The target is a Caenorhabditis elegans ly-6-related family-containing protein from Strongyloididae, possibly a single domain of it: MIYFTFIFVLFLFQYERIQIYGAEIKCASCASEGLKVNWAATTLSYPKNSTSFFDSSCNDAVNVNKVINCQSPCFSMAVNLESEPEPYIVRGCMSDFFDSPTISEIALKISNGTEYCLGSLEDTPKKNTFETNCEKPTPIDSNTCYKCNKLYGDGKCKPNKESVCTGNYCVKVTGHYGDAKFEERRCSNINPYLKNTCVETETQFPLSLAQSVTGDEIIKSTVCYCDGNLCNSTASRFVSITTFFFTIIFIIYQ

The starting design is a 66-residue minibinder: MKIKYLIIAIKDGSFYFSSVEIEDSEESLEKLREELREKKKEYGFDSVIKINKNEENGKPTSIEEI

Computed backbone of the complex, before any changes:
């Protein structure tokens, strides 16, 4: 009796481990070559294994050269840059780029055999191929956002209502390189994290020169997304909360 | 002797960071400037900035826009 119970518990534990690891699926693993030096536009962390990842075949979902085993949903993302006539594409395994809470939220919404698709796929040359098996986020209206950047001094760019752009989401990025601070505000047509949130990302800019390169700098930054006109401000939540409490206290004790 | 430079590129309001280490000579520095001009054009950067930092306090000792 005790041996059967022990064997049964071990057998159940083994089955639970098998269920946790589930069946692997195949995902494209690539990005447009232009993203190799423009990766910060994605607001994703830089891919750890970048060999053969940046490839022009990524622009066409049907002819992607690199496919990997994945234990999370697949995703595809179209990234628009103002200076580029066509969007850049990222395809991959969500577990390589997103945290577990984000993956879990998407996995609840997505059917087996579908991928999560981000950005304006209508502007890609292969949109019909790209849309065949996609779950998309709910569309939102356009917003006006602050647009600025600052590298030197205190590394903070002040929002200015005369310096704005139009996009579906507003973005604020803050980060450090050593003791130097940088900050930027911009528009984006995508929010890969689904909701108003801040995430920490690691990015780099591989620059191939004829002279030796000591390494690509890995820069940690905080990326914040919001959806609302001018929502990427510097307004302090503590200042707003304090003002609200004083106002309420004043009204109460009148 | 080698000198390390921080390279900052700006495109569409976003920052891109890299570094390079070269020999401490005017010849190597001018070659670096030429390569950075070529990469700026090739990748369509709005700006490329070369920074040498004082390692003792992390403050920049030279800042040059390419």
């Amino acid at each position: 009796m005790i041996y059967f119970t022990f064997i049964f518990v071990l057998f159940l534990f083994q089955y639970e481990r098998i269920q946790i690891y589930g069946a692997e699926i195949k995902c494209a693993s690539c990005a447009s070559e232009g993203l190799k030096v423009n990766w910060a536009a994605t607001t994703l962390s830089y891919p750890k294994n970048s060999t053969s990842f940046f490839d022009s075949s990524c622009n066409d979902a049907v002819n992607v050269n690199k496919v990997i085993n994945c234990q999370s949903p697949c995703f595809s993302m179209a990234v628009n840059l103002e200076s580029e006539p066509e969007p850049y594409i990222v395809r991959g395994c969500m577990s390589d780029f997103f945290d577990s809470p984000t993956i879990s939220e998407i996995a609840l919404k997505i059917s087996n055999g579908t991928e999560y698709c981000l950005g304006s796929l209508e502007d890609t040359p292969k949109k019909n191929t790209f849309e065949t098996n996609c779950e998309k986020p709910t569309p939102i209206d356009s917003n006006t956002c602050y647009k600025c950047n600052k590298l030197y001094g205190d590394g903070k760019c002040k929002p200015n209502k005369e310096s704005v752009c139009t996009g579906n989401y507003c973005v604020k990025v803050t980060g450090h390189y050593g003791d130097a601070k940088f900050e930027e505000r911009r528009c984006s047509n995508i929010n890969p994290y689904l909701k108003n949130t801040c995430v920490e990302t690691e990015t780099q800019f591989p620059l191939s020169l004829a002279q030796s390169v000591t390494g690509d700098e890995i820069i940690k930054s905080t990326v914040c997304y919001c959806d609302g006109n001018l929502c990427n401000s510097t307004a302090s939540r503590f200042v707003s909360i304090t003002t609200f409490f004083f106002t309420i206290i004043f009204i109460i004790y009148q | 002797m080698k000198i390390k430079y921080l390279i900052i590129a700006i495109k569409d309001g976003s920052f891109y960071f890299s570094s390079v280490e070269i020999e401490d000579s005017e010849e190597s520095l001018e070659k670096l400037r030429e390569e950075l001009r070529e990469k700026k054009k090739e990748y369509g950067f709005d700006s490329v900035i070369k920074i040498n930092k004082n390692e003792e306090n992390g403050k920049p000792t030279s800042i040059e826009e390419i």

The binder's second strand pairs with the target backbone at Phe205, part of a long loop that also presents Leu207 and Leu209. On one side lies a largely hydrophobic target surface formed by Leu151, Tyr177, Phe182 and Ile219. On the other are a short helix, Val37 to Ala41, and a polar loop around Ser83. All structures and effects described here are computed, and none rests on a binding measurement. Each variant is compared with the baseline, the best design up to that point.

Leu6Met is flagged for a predicted loss of affinity. Leu6, in the binder's first strand, packs against target Tyr177, whereas the methionine variant cannot be placed on the target with confidence. A branched side chain may fit the ring better than a flexible one, but there are no reliable new contacts to confirm this. Leu6 stays.

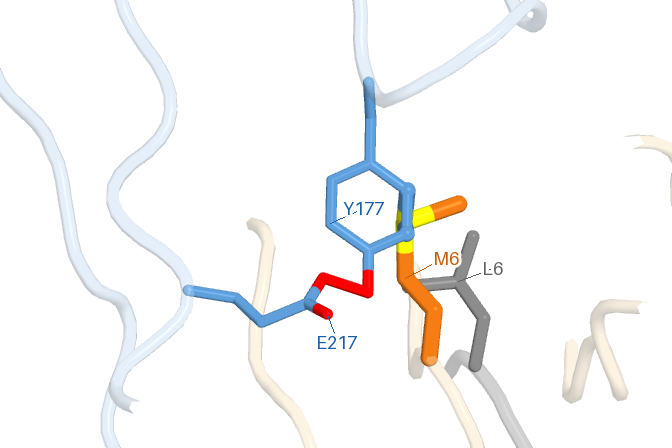
Leu6Met near target Tyr177 and Glu217, with the old side chain in gray, the new one in orange and target residues in blue. Throughout, dashed lines are the polar contacts of just the one model drawn; the text goes by what most predictions agree on, which may be fewer bonds.

Ile10Tyr counts as a setback for predicted binding. Ile10, also in the binder's first strand, has no stable contact with the target, and tyrosine leaves the binding mode uncertain. The larger ring may be hard to accommodate, though the contacts give no explanation. The swap is dropped.

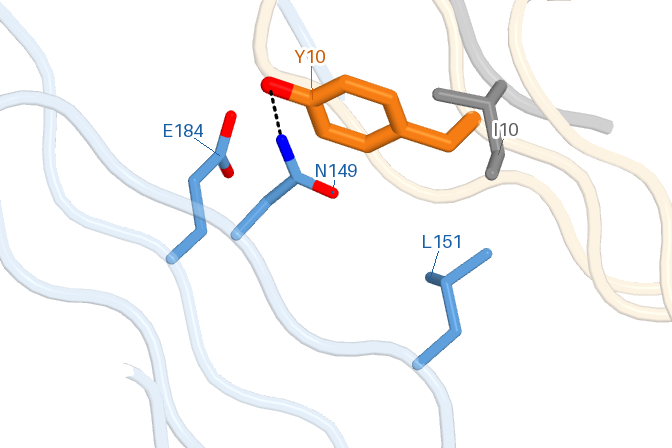
Ile10Tyr with target Asn149, Leu151 and Glu184.

In the presence of Tyr16Asn, modelled binding appears greatly enhanced. Tyr16, in the binder's second strand, lies against target Val37, Asn38, Ala40 and Phe205. Asparagine keeps the packing with Asn38 and Phe205, and adds hydrogen bonds to Asn38 and to the backbone of Trp39 and Ala40. Its amide probably satisfies polar groups on the target helix that the ring only covers. Elsewhere, binder Leu6, Asp12 and Ser14 gain contacts with target Glu217, Leu81 and Ala40, respectively, while Ser14 loses its bond to target Glu184. This variant becomes the baseline.

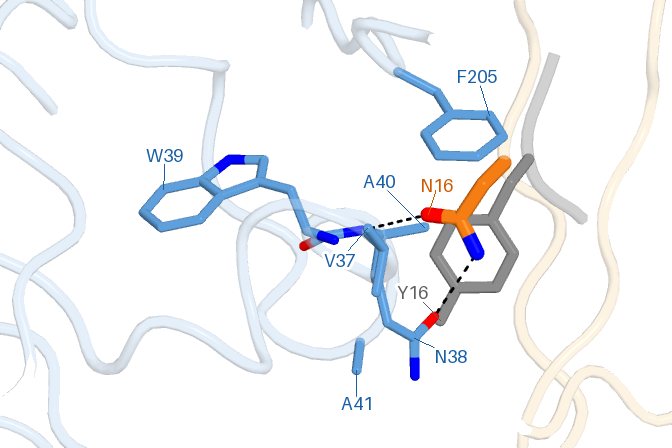
Tyr16Asn with target Val37 to Ala41 and Phe205.

When introduced into this baseline, Lys59Arg has essentially no effect on predicted binding. Neither side chain holds a steady target contact from this binder loop, and the positive charge is conserved. Binder Ile8 loses contact with target Tyr177 at no evident cost. Lys59 is retained.

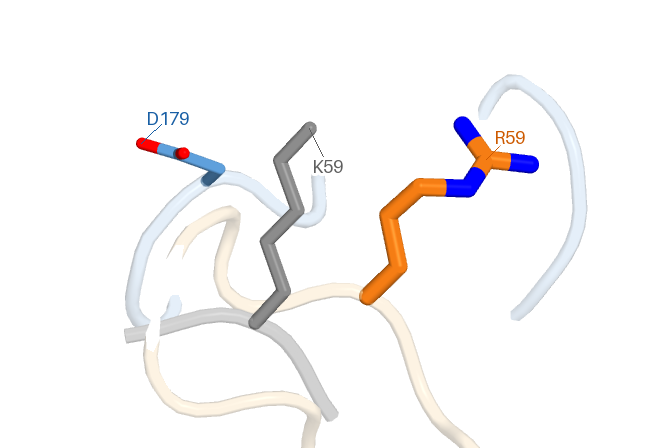
Lys59Arg near target Asp179.

The Ile8Lys variant is predicted to be a much weaker binder than the baseline. Ile8, in the binder's first strand, packs on target Leu151 and Tyr177. Lysine still touches Leu151 and hydrogen-bonds to its backbone, but no longer meets Tyr177. Binder Ile49 gains contact with Leu151, while Phe17 separates from target Tyr177 and Lys39 from target Leu209. The likely cost is a charge placed in a hydrophobic cluster, which the new bond does not repay. Ile8 stays.

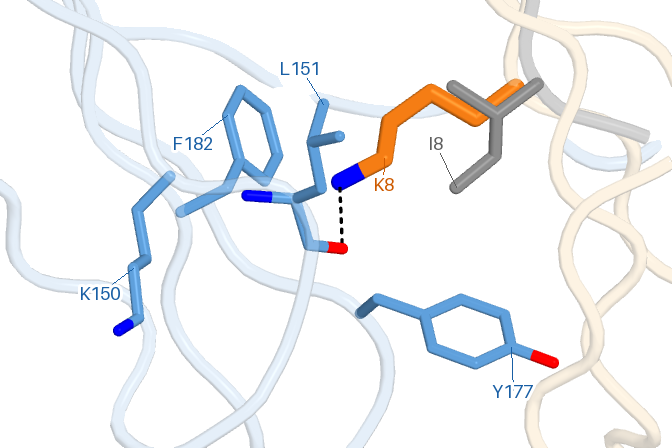
Ile8Lys with target Lys150, Leu151, Tyr177 and Phe182.

With Asn16Ser, computed binding is sharply diminished. Serine bonds to the backbone of target Val37 but gives up asparagine's interactions with Asn38, Trp39, Ala40 and Phe205. Binder Leu6, Ile7 and Ile8 also lose packing, although Ile10 and Asp12 gain contacts. Together with the tyrosine result, this suggests that being small and polar is not enough, and that the reach and bonding geometry of the amide matter. Asn16 is kept.

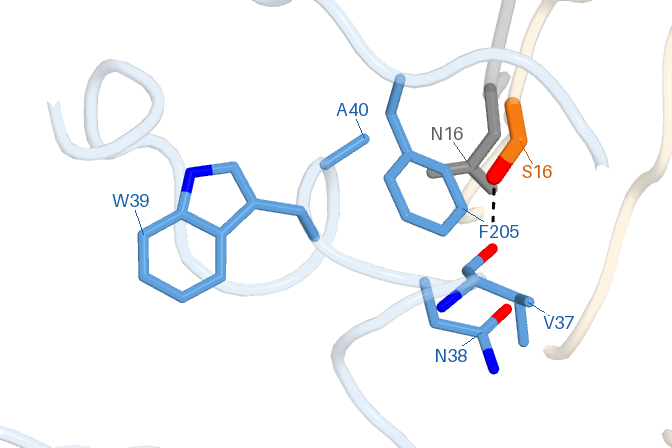
Asn16Ser with target Val37 to Ala40 and Phe205.

Pro60Val is flagged for a predicted gain in affinity. Pro60, in a binder loop, makes no lasting target contact. Valine packs on target Tyr177, and its backbone hydrogen-bonds to target Asp179. Replacing proline frees a backbone NH and relaxes the loop's geometry, which plausibly lets it engage. Binder Lys4 also gains a salt bridge to target Asp216, Ser19 packs on target Gly215, and Leu6 trades target Glu217 for Ile219. The swap joins Tyr16Asn in the baseline.

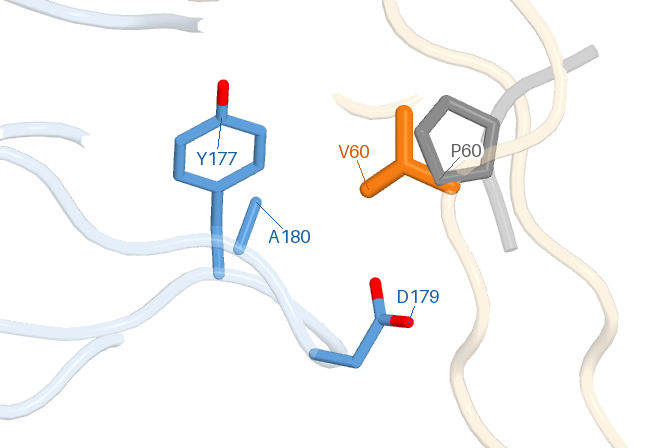
Pro60Val with target Tyr177, Asp179 and Ala180.

Ala9Phe rates as neutral for predicted binding. Ala9, in the binder's first strand, touches target Phe205, and phenylalanine extends the contact to Leu207. However, binder Ile7 loses Leu207, so the ring may simply take over a neighbor's role. Binder Leu6 regains target Glu217, while Ser19 loses a bond to the backbone of target Asp216. Ala9 remains.

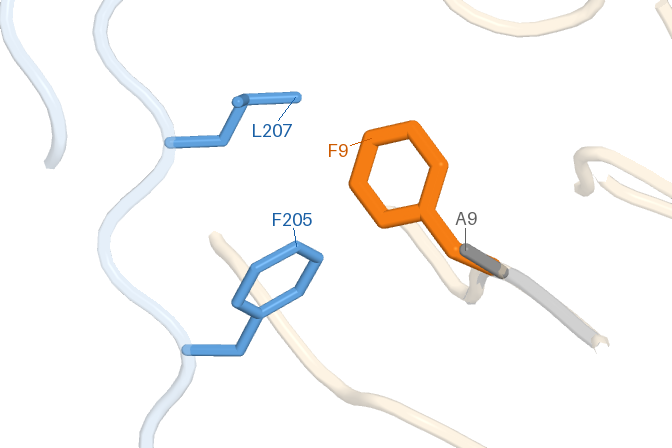
Ala9Phe with target Phe205 and Leu207.

With Leu32His present, modelled binding appears unaffected. Leu32, in the binder's helix, only grazes target Leu209 and Gln211, whereas histidine packs against both. Binder Leu36 also reaches Leu209. Binder Ser19 gains packing on target Glu217 but loses bonds to the backbone of Gly215 and Asp216, so the changes may cancel. The swap is not adopted.

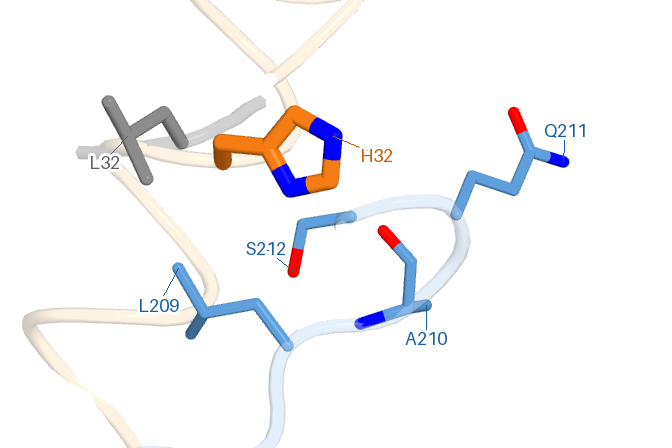
Leu32His with target Leu209 to Ser212.

Introduced into the baseline that now carries Val60, Lys59Arg again leaves predicted binding about the same. Binder Lys59 now rests against target Asp179, and arginine does likewise. Neither forms a salt bridge with it, which may be why the choice of basic group matters little. Lys59 stays.

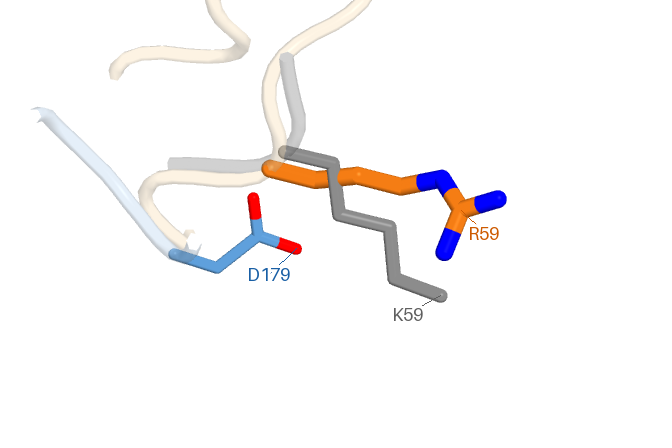
Lys59Arg beside target Asp179.

The Asp12Lys variant is expected to bind far more weakly than the baseline. Asp12, in the loop between the binder's first two strands, hydrogen-bonds to target Ser83. Target Glu82 is nearby, so a positive charge might look attractive, yet the lysine variant yields no dependable arrangement of the complex. The short carboxylate may be needed to accept the bond or to shape the turn. Asp12 is retained.

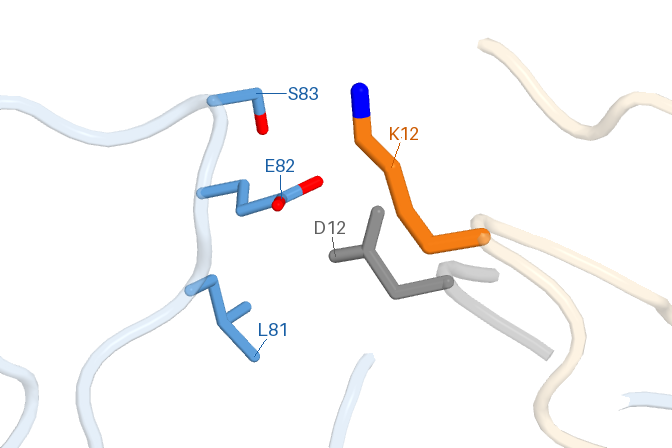
Asp12Lys with target Leu81, Glu82 and Ser83.

For Ser14Ile, computed binding is enhanced. Ser14, in the binder's second strand, touches target Ala40 and hydrogen-bonds to target Arg186. Isoleucine gives up that bond and packs on Ala40, Ala41 and Arg186, suggesting that nonpolar coverage is worth more here. Binder Asp12 now packs on target Ser83 and sits close to the like-charged Glu82. The gain comes although binder Ala9 leaves target Phe205, and both the packing of Lys11 and the hydrogen bond of Asn16 with target Asn38 are lost. Ile14 is carried forward.

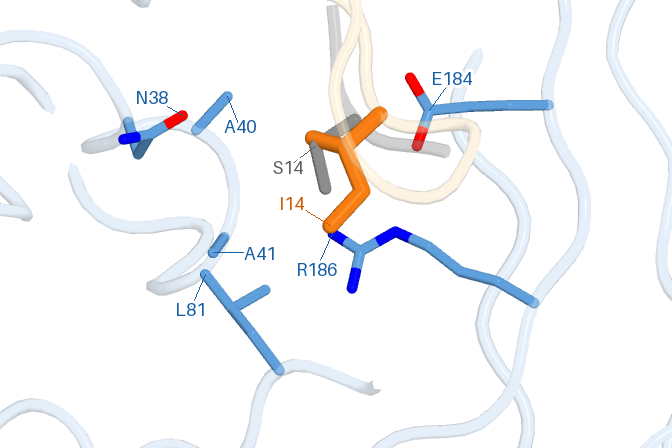
Ser14Ile with target Asn38, Ala40, Ala41, Leu81, Glu184 and Arg186.

Ser19Val is flagged for a predicted drop in affinity. Ser19, in the binder's second strand, pairs backbone to backbone with target Gly215 and packs against it, while its hydroxyl bonds to the backbone of Gly215 and Glu217. Valine replaces all of this with packing on target Ile219. This stretch of exposed target backbone appears to need a polar partner. Ser19 stays.

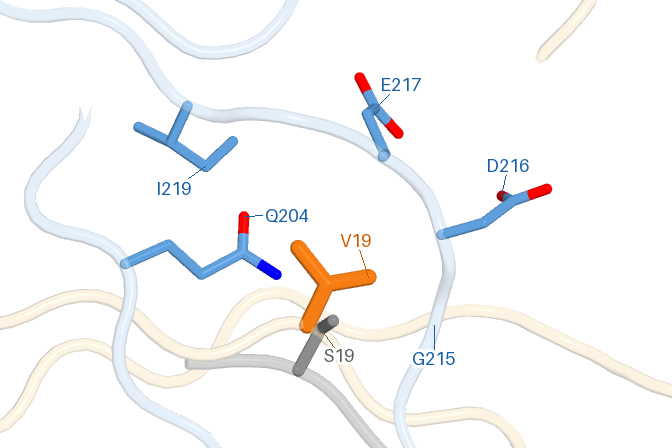
Ser19Val with target Gln204, Gly215 to Glu217 and Ile219.

Phe45Tyr comes out even in predicted binding. Phe45, in a binder loop, packs on target Val37. Tyrosine keeps that contact and adds a hydrogen bond to the Val37 backbone, which may do little more than replace a bond to water. The baseline is unchanged.

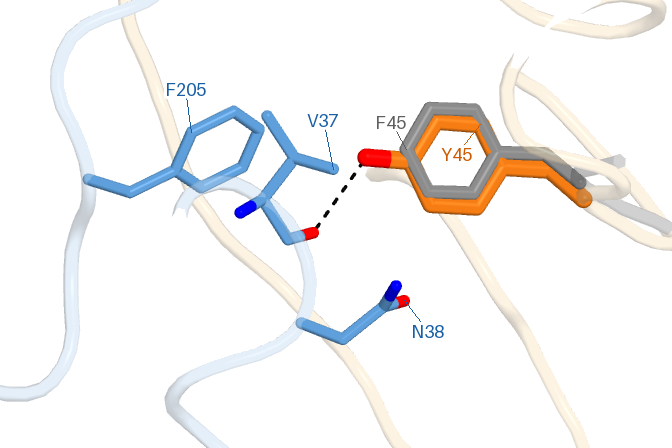
Phe45Tyr with target Val37, Asn38 and Phe205.

In the presence of Ile51Leu, modelled binding appears much the same. Both isomers pack on target Tyr177 from the binder's third strand, so the location of the branch seems unimportant here. Ile51 is kept.

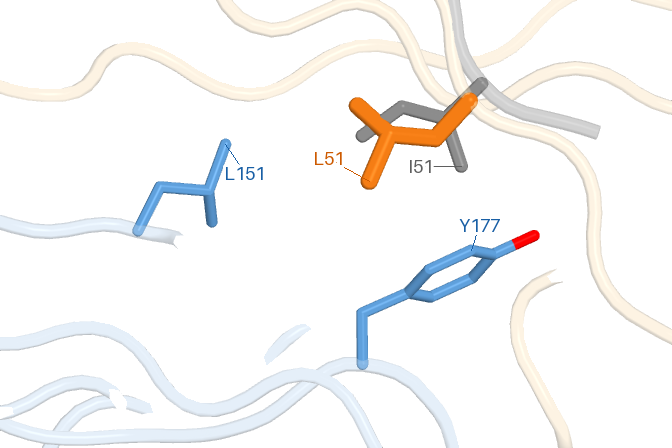
Ile51Leu with target Leu151 and Tyr177.

Introducing Glu65Lys has no appreciable effect on predicted binding. Neither residue makes steady contact with the target from the binder's last strand, which probably explains why the charge reversal is tolerated. Glu65 remains.

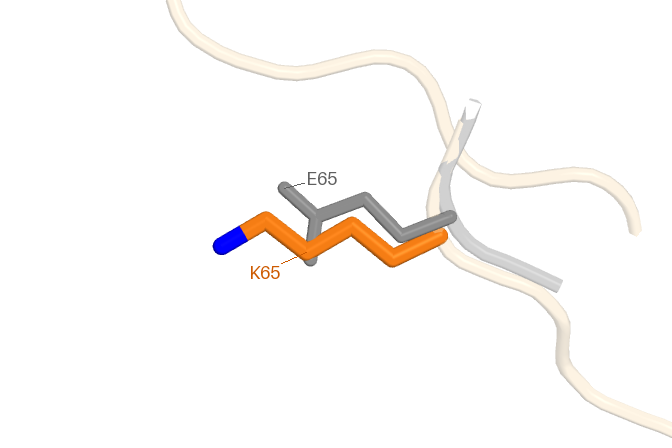
Glu65Lys, with no target residue near enough to be drawn.

The Phe17Tyr variant is predicted to bind about as well as the baseline. Phe17, in the binder's second strand, packs on target Tyr177, Phe182 and Ile219, and pairs with the backbone of target Phe205. Tyrosine preserves these interactions except for exchanging Tyr177 for Gln204, while binder Leu6 and Ile8 gain contact with Phe182. The site seems to accommodate the hydroxyl without offering it a hydrogen bond. Phe17 stays.

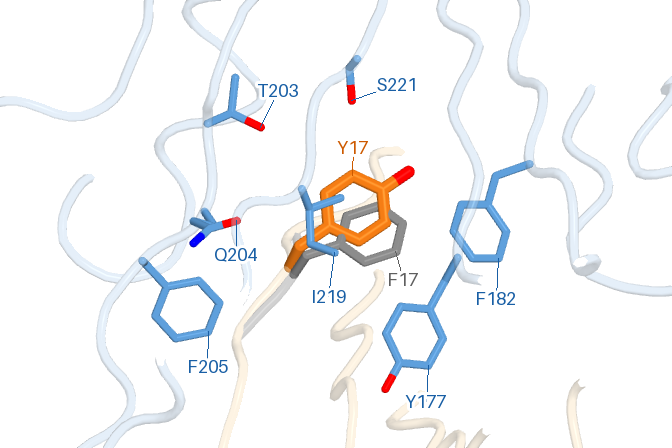
Phe17Tyr with target Tyr177, Phe182, Gln204, Phe205 and Ile219.

The best design overall is Ser14Ile/Tyr16Asn/Pro60Val, which has a confidently modelled interface and is predicted to bind far better than the starting design: MKIKYLIIAIKDGIFNFSSVEIEDSEESLEKLREELREKKKEYGFDSVIKINKNEENGKVTSIEEI

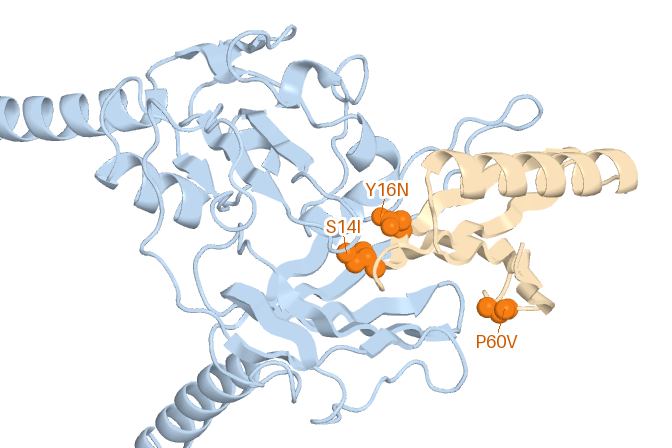
The final complex, with the target in pale blue, the binder in pale orange and the side chains changed from the start as orange spheres.

Against this target, the predictions favor a binder whose second strand pairs with the target backbone and matches each side chain to the surface beneath it. Binder position 14 prefers a nonpolar group over target Ala40, Ala41 and Arg186. Position 16 prefers an amide that reaches the backbone of the target helix, and position 19 a small hydroxyl for the backbone at target Gly215 and Glu217. Position 17 accepts either phenylalanine or tyrosine against target Phe182 and Ile219, beside binder Phe15, which packs on target Leu151 and Phe182 but is not varied. Around target Tyr177, the models favor branched hydrophobic residues at binder positions 6, 8 and 60, with the backbone at 60 free to bond to target Asp179. Binder Asp12 is best kept facing target Ser83, despite the neighboring negative charge.

The predictions disfavor lysine at binder position 8 or 12, methionine at 6, tyrosine at 10, tyrosine or serine at 16, valine at 19 and proline at 60. Extra contacts from positions 9, 32 and 45 bring no computed benefit, nor do the swaps tried at 51, 59 and 65.